User: My target is an OmpR/PhoB-type domain-containing protein from Micromonosporaceae: MPTVTLTVTLSGPDAQVSADRLVQAISEVEHGSAHGTPVTTPVVIDTASRRVLLGGRPVRFTRREYDLLLFLTSHPGAAFTRLQLLREVWGHEFSGERTVDVHVRRVRVKLGVHGDAISTVHGFGYRLEPSNSLSLLRHLPN
My starting nanobody is: EVQLVESGGGVVQPGGSLRLSCVASRISVGTNGMAWYRQTPGNQRDWLATILKSGSLYYADSVKGRFTVSRDNAKNTVYLQMNSLRPEDTALYYCRDAKYGYWGQGTLVTVSS

Modelled complex:
Amino acid sequence: MPTVTLTVTLSGPDAQVSADRLVQAISEVEHGSAHGTPVTTPVVIDTASRRVLLGGRPVRFTRREYDLLLFLTSHPGAAFTRLQLLREVWGHEFSGERTVDVHVRRVRVKLGVHGDAISTVHGFGYRLEPSNSLSLLRHLPN
Amino acid sequence: EVQLVESGGGVVQPGGSLRLSCVASRISVGTNGMAWYRQTPGNQRDWLATILKSGSLYYADSVKGRFTVSRDNAKNTVYLQMNSLRPEDTALYYCRDAKYGYWGQGTLVTVSS
């Protein structure tokens, strides 16, 4: 039986309450009490399959769109300049800084109502705001 | 299980220095990005500094030039050297791994005259 590990980043004054509710929901699923109960995980980034799920449905991301989203969600609250994002996500700085802007816009559109989680830091670059609606599904090390 | 344990917090006067440590188990600080955050009551955790697996270093403007992050792979430890401390640096300080998203329990830093 393969093991799946879900890692969720929660923030804000109610983060612990939200975490407790999530743990309870996971327990109900594992014990077969999820019948008829809606499970709403707005955005899940599955690193094993490199997929992004909105409300449980896959949304197609290009390689760079996925890498950008993964990078930002791996560093919640951290602000990065466009040049830093080019270096860390594209691996080079040859592309113009507008390449980052274009990809941020595309990712925001694909995230729908959750796109506001990627915020513009005016005069600097971009940051992912900590959010209860964005989750990274990660697999533990062996 | 994965654990991150912060230490080195304490009480210090304005202008002083402290060095925080974050010891990791079951993950490697050398192959994970690691970061420091801080939190004051009633506020979200603020990002301070990141060291990526590549060694690239990033700092929040509020601490740039005063705080330095480093790591010692042999001890599986990440450090936050805090210099020129100010009363507004008073907070719980947390380390976090970027790959899996684990947090430590935090270490309290109090800067007061």
How does it sit?

Advisor: Every structure and outcome here is computed rather than measured. With each chain numbered sequentially, the binder's CDR2 lies against target Phe71, Phe80, Gln84, Arg87 and Glu88. Framework Tyr37 and Trp47 meet the target's Pro76–Ala78 loop, while CDR3 reaches target Ser74, Pro76 and Arg138–Pro141. Swapped residues are always the binder's, and their partners the target's. Each candidate is compared with the baseline, the best design so far.

User: Arg26 grazes Pro141, and Leu52 rests against Phe71 and Glu88. Does Arg26→Glu with Leu52→Asn make a better binder?

Advisor: No, a far poorer one is predicted, with no reliable pose. Losing leucine's nonpolar contact may contribute.

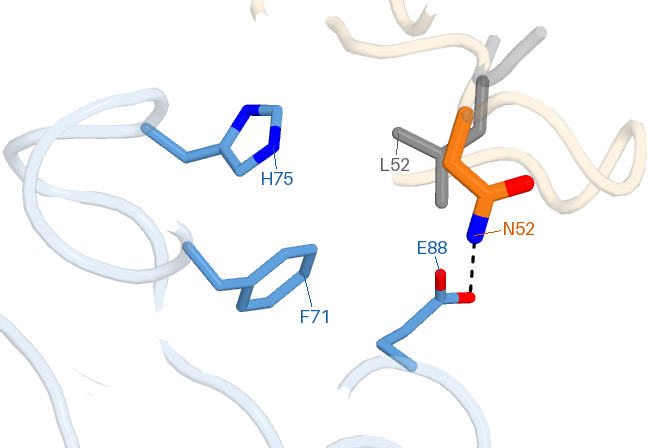
Leu52→Asn beside Phe71, His75 and Glu88, with the old side chain gray, the new orange and target residues blue. Here and below, any dashes link polar atoms that lie close in one sampled model; the description keeps to bonds found in a majority of the models.

User: Ser56 hydrogen-bonds to Glu88, Gly101 has no steady partner, and Tyr102 touches Leu140. Describe binding with Ser56→Asp, Gly101→Glu and Tyr102→Phe.

Advisor: It is predicted to be far weaker, without a settled pose. Asp56 might repel Glu88.

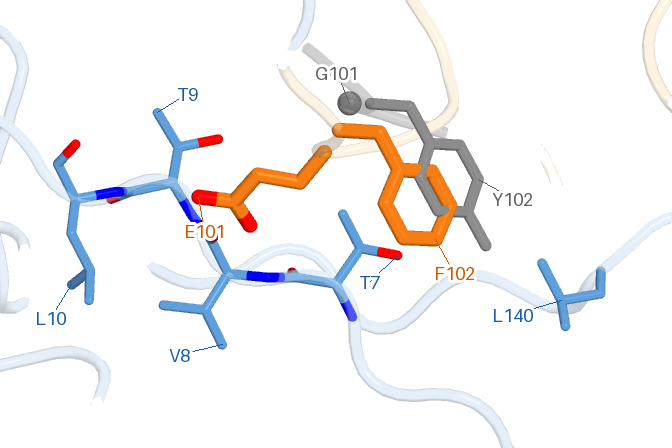
Gly101→Glu and Tyr102→Phe overlaid on the baseline pose, near target Thr7–Leu10 and Leu140.

User: Tyr58 lies against Phe80, Gln84 and Glu88, hydrogen-bonding to Arg87 and Glu88. Categorise Tyr58→Trp plus Tyr102→Lys.

Advisor: Strongly affinity-reducing in the prediction, with no dependable placement. Tryptophan may be too bulky for tyrosine's site.

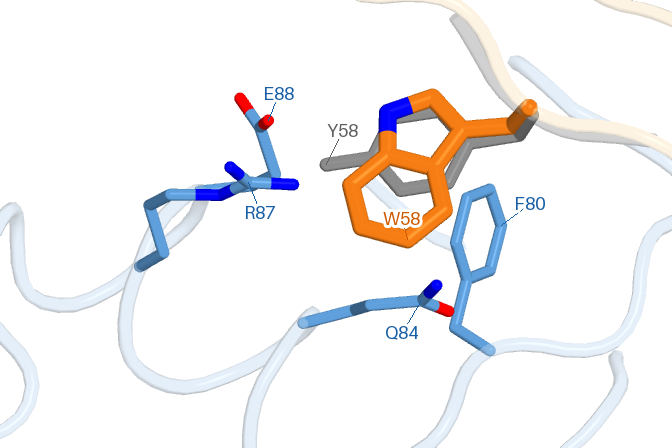
Tyr58→Trp overlaid on the baseline pose, near target Phe80, Gln84, Arg87 and Glu88.

User: Thr50 brushes His75, Arg96 touches Pro76 and hydrogen-bonds to Ser74's backbone, and Tyr100 lines Arg138–Pro141. Might Thr50→Ile, Arg96→Ser and Tyr100→Trp bind more poorly?

Advisor: Yes, far poorer binding is expected, and the pose is uncertain. Serine probably cannot match arginine's reach.

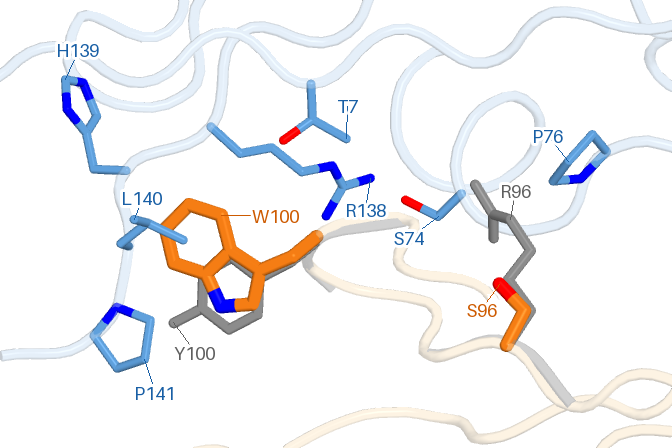
Tyr100→Trp and Arg96→Ser overlaid on the baseline pose, near target Ser74, Pro76 and Arg138–Pro141.

User: Is Tyr58→His with Gly101→Asp a better binder?

Advisor: No, it is predicted to be poorer. His58 keeps Phe80 and hydrogen-bonds to Gln84 but loses Arg87 and Glu88. Asp101's new contact with Arg138 apparently cannot compensate.

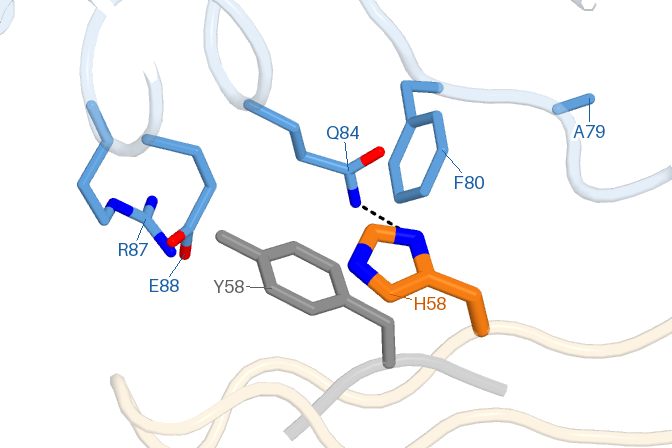
Tyr58→His beside target Phe80, Gln84, Arg87 and Glu88.

User: Ile27 in CDR1 skims Pro141, and Ala98's backbone hydrogen-bonds to Arg138. How does the Ile27→Phe, Arg96→Met and Ala98→His candidate bind?

Advisor: Far more weakly, as modelled, with no clear pose. Methionine cannot make arginine's side-chain hydrogen bond, which may matter.

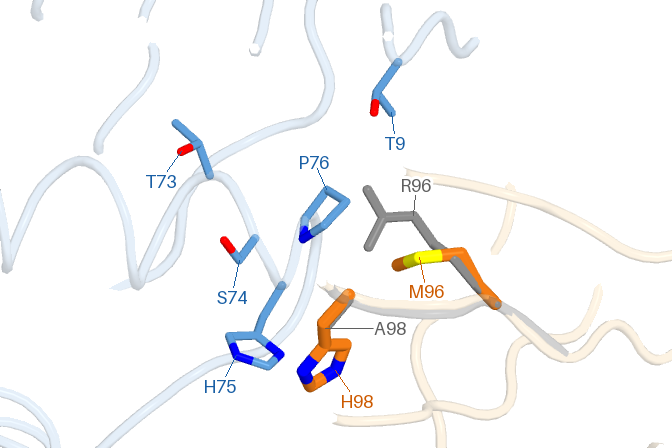
Ala98→His and Arg96→Met overlaid on the baseline pose, near target Thr73–Pro76.

User: Ser56 and Tyr58 both hydrogen-bond to Glu88. How would you class Ser56→Asn with Tyr58→His?

Advisor: As sharply reducing predicted affinity. No trustworthy pose emerges, perhaps because both links to Glu88 are disturbed together.

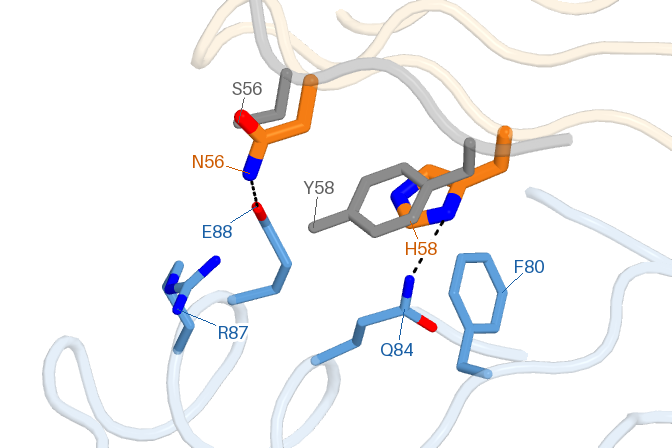
Tyr58→His and Ser56→Asn beside target Phe80, Gln84, Arg87 and Glu88.

User: Might Tyr58→Phe with Ala98→Lys weaken binding?

Advisor: Yes, much weaker binding is expected, with placement unresolved. Phenylalanine lacks the hydrogen-bonding hydroxyl, and lysine may sit badly near Arg138; either could be responsible.

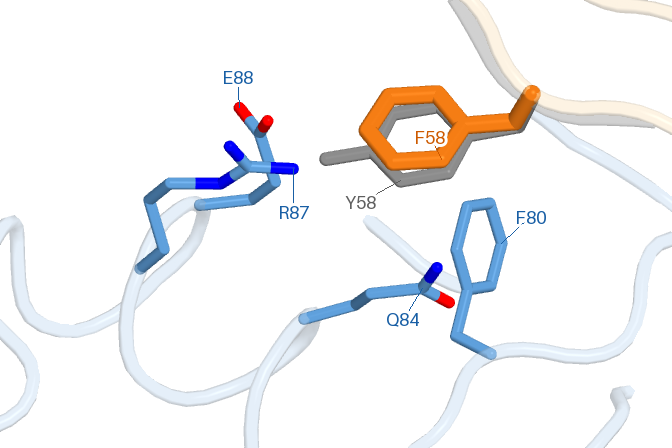
Tyr58→Phe overlaid on the baseline pose, near target Phe80, Gln84, Arg87 and Glu88.

User: Leu52, Tyr58 and Tyr100 all lie against the target. Do Leu52→Lys, Tyr58→Asn and Tyr100→Thr improve the binder?

Advisor: No, it is computed to be far poorer and lacks a convincing pose. The swaps plausibly remove too much nonpolar surface.

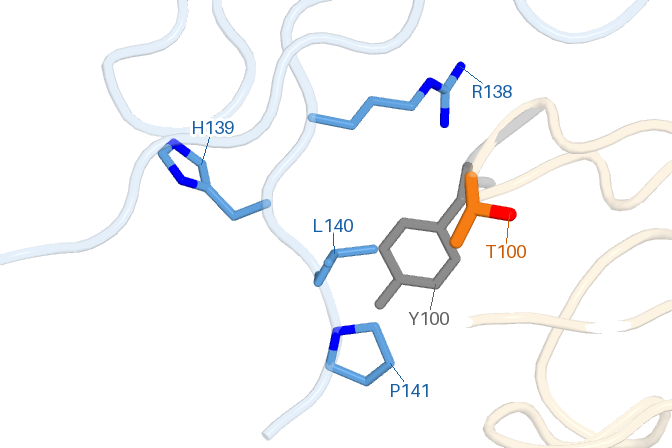
Tyr100→Thr overlaid on the baseline pose, near target Arg138–Pro141.

User: Describe binding with Ile27→Ser, Gly101→Phe and Tyr102→Glu, which replaces the ring against Leu140.

Advisor: Predicted binding is far weaker, with no reliable pose. Glutamate probably makes a poor partner for leucine.

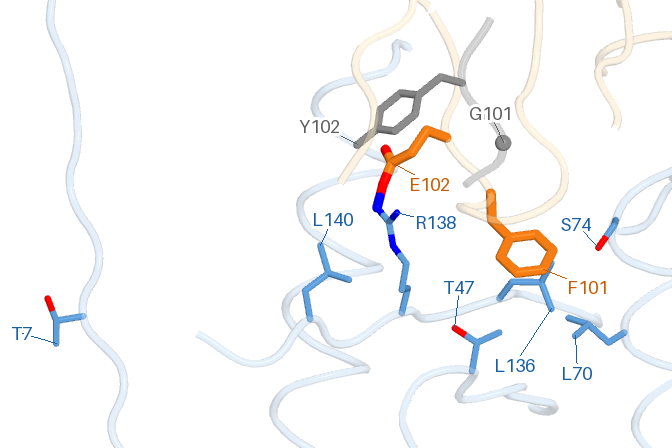
Gly101→Phe and Tyr102→Glu near target Leu70, Leu136, Arg138 and Leu140.

User: Thr31 has no lasting contact, while Ala98 and Lys99 hold Arg138 through their backbones. Categorise Thr31→Ser, Ala98→Val and Lys99→Glu.

Advisor: Heavily affinity-reducing, by prediction. The pose is unsettled, and the old backbone contacts don't explain why.

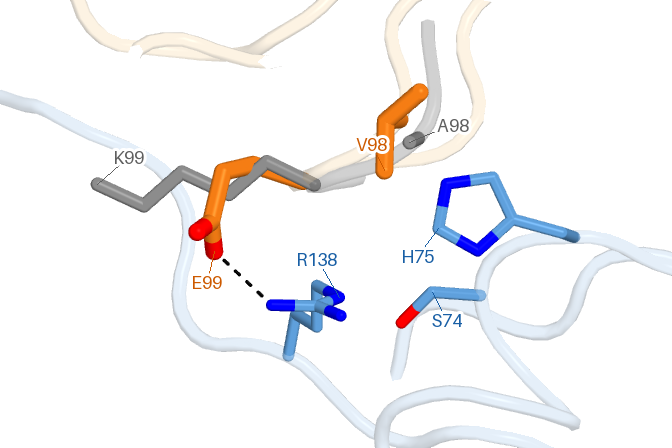
Ala98→Val and Lys99→Glu beside target Ser74, His75 and Arg138.

User: Might Ser56→Arg with Ala98→Thr, changing partners of Glu88 and Arg138, bind more poorly?

Advisor: No, far better binding is expected, and this becomes the baseline. Arg56 forms a salt bridge with Glu88 and lies against Arg87 despite their like charges. Thr98 trades the Arg138 bond for contact with His75. The salt bridge is a plausible cause, but neither swap is tested alone.

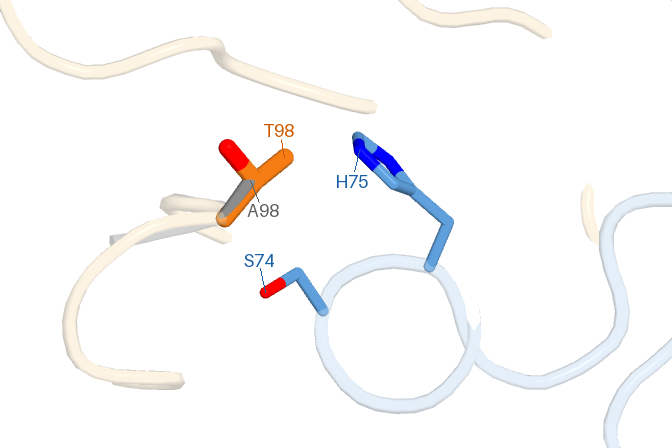
Ala98→Thr beside target Ser74 and His75.

User: Tyr58 now hydrogen-bonds only to Glu88, Arg96 also sits near Arg138, and Tyr102 just grazes Leu140. Do Tyr58→Asn, Arg96→Val and Tyr102→Leu make a better binder?

Advisor: No, a much poorer one is predicted, without a dependable pose. Shorter side chains likely cannot reach Glu88 and Ser74.

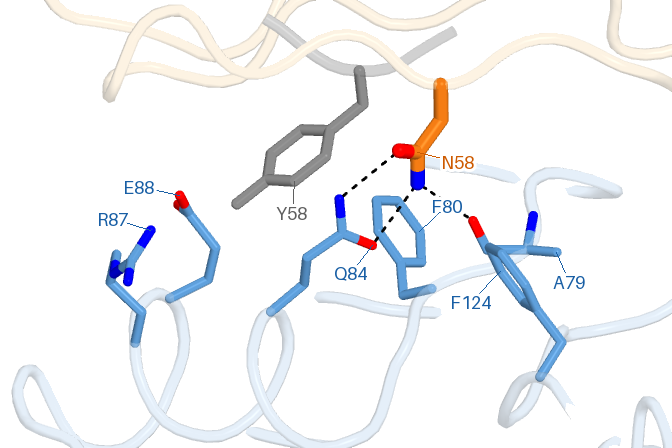
Tyr58→Asn beside target Phe80, Gln84, Arg87 and Glu88.

User: Tyr100 now touches Arg138 and Leu140. Describe binding with Tyr58→Met, Arg96→Gly and Tyr100→Ser.

Advisor: It is modelled as weaker, in a different pose. Met58 keeps only Phe80, Gly96 has no steady partner, and Ser100 brushes Thr47 and Leu70. The original pose may depend on the larger side chains.

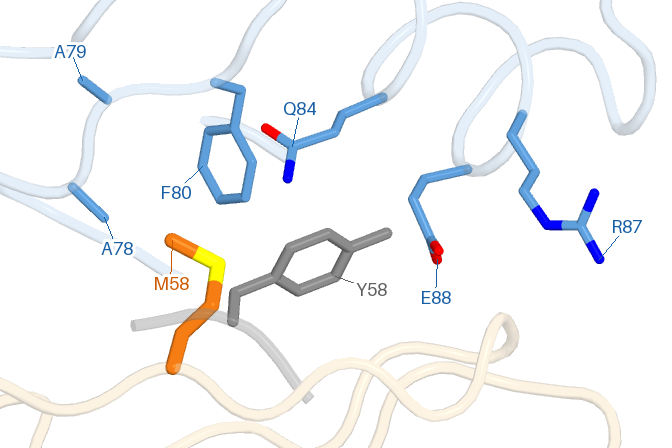
Tyr58→Met beside target Phe80, Gln84, Arg87 and Glu88.

User: Leu52 now rests only on Glu88. Categorise Leu52→Arg with Tyr58→Met.

Advisor: Strongly affinity-reducing, as computed. Arg52 gains Phe71, plus a salt bridge and backbone hydrogen bond with Glu88. But the pose shifts: Met58 leaves Phe80 and Gln84, binder Thr50 engages His75, and binder Trp47 loses Gly77. An added salt bridge apparently cannot offset that rearrangement.

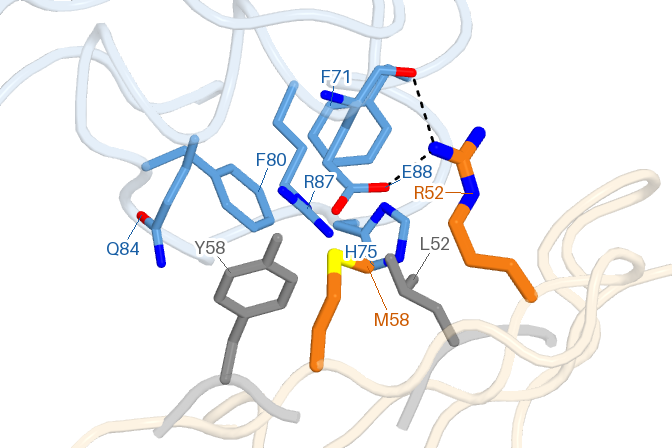
Tyr58→Met and Leu52→Arg beside target Phe71, His75, Phe80 and Glu88.

User: Might Tyr58→Leu with Tyr102→Trp bind more poorly?

Advisor: Yes, far poorer binding is expected. Leu58 retains only Glu88, and Trp102 merely skims Leu140. The pose shifts, with binder Trp47 moving from Gly77 to Phe80, suggesting that Tyr58 helps position the nanobody.

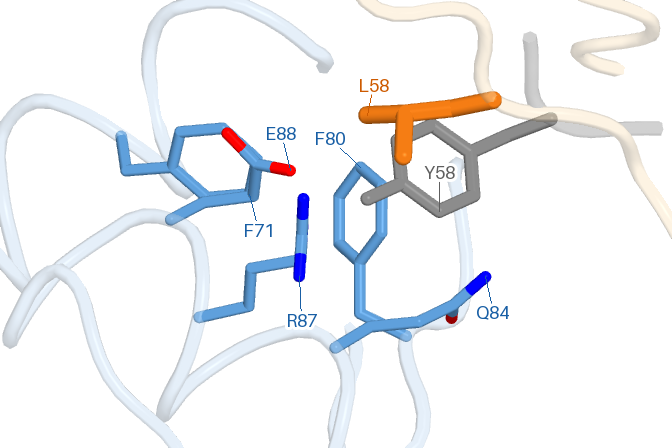
Tyr58→Leu beside target Phe71, Phe80, Gln84 and Glu88.

User: Leu52 touches Glu88, while Lys99's backbone and Tyr100 meet Arg138. Do Leu52→Met, Lys99→Gln and Tyr100→Pro make a better binder?

Advisor: Yes, it is predicted to be better and becomes the baseline. In a shifted pose, Met52 nestles against Phe71, His75, Phe80 and Glu88. Gln99 touches Leu70 and hydrogen-bonds to Ser74, while Pro100 rests on Arg138. Flexible methionine may suit the aromatic patch, though the swaps' effects cannot be separated.

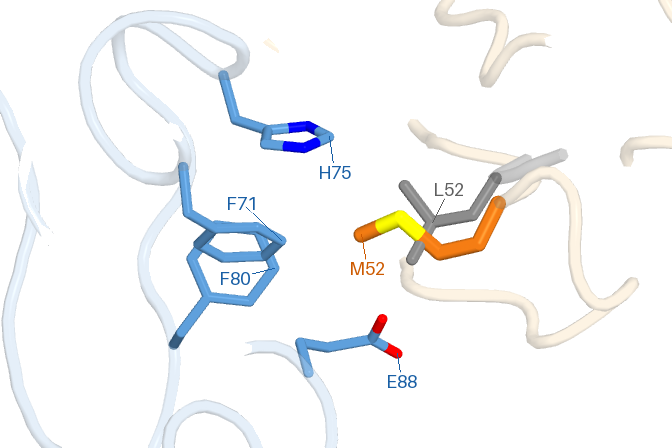
Leu52→Met beside target Phe71, His75, Phe80 and Glu88.

User: Thr98 now touches Ser74 and His75. How does the Thr98→Leu, Gln99→Tyr and Pro100→Tyr candidate bind?

Advisor: Far more weakly, by prediction. Leu98 keeps His75 and the tyrosines engage Arg138–Pro141, but these positions release Leu70 and Ser74, and binder Met52 loses Phe80. The lost contacts seem to matter more.

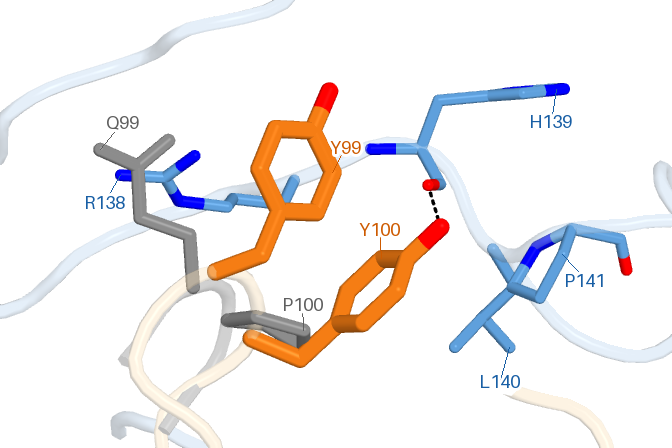
Pro100→Tyr and Gln99→Tyr near target Arg138–Pro141, with the old binder overlaid on the new pose.

User: Which design is best overall?

Advisor: The one carrying Leu52→Met, Ser56→Arg, Ala98→Thr, Lys99→Gln and Tyr100→Pro. It is predicted to bind far better than the start, with a confidently modelled interface: EVQLVESGGGVVQPGGSLRLSCVASRISVGTNGMAWYRQTPGNQRDWLATIMKSGRLYYADSVKGRFTVSRDNAKNTVYLQMNSLRPEDTALYYCRDTQPGYWGQGTLVTVSS

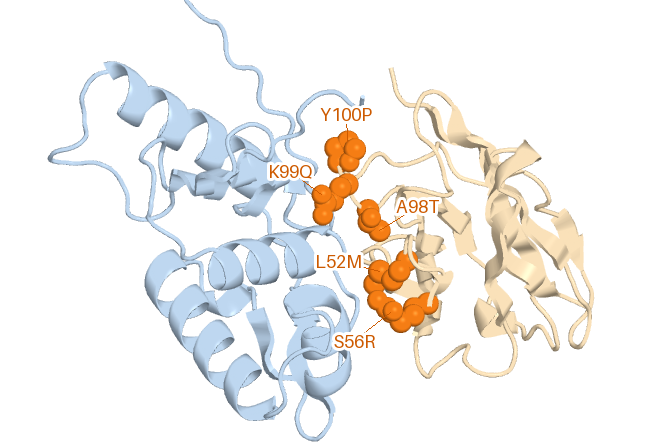
The final complex, with the target pale blue, the binder pale orange and the changed side chains as orange spheres.

User: What does this target want from a binder?

Advisor: In CDR2, the predictions favor flexible, nonpolar Met52 against the target's aromatic patch, positive Arg56 beside Glu88, and Tyr58, whose ring covers Phe80 while it hydrogen-bonds to Glu88. In CDR3, they favor long Arg96 reaching Ser74's backbone, small polar Thr98 and neutral Gln99 around Ser74, and compact Pro100 against Arg138. Framework Tyr37 and Trp47, never varied, hold the target's Pro76–Ala78 loop.

They disfavor replacing binder Tyr58 or Arg96, putting charged or strongly polar residues at 52, and adding acidic residues at the positions tried. Every candidate combines swaps, so these preferences remain inferences.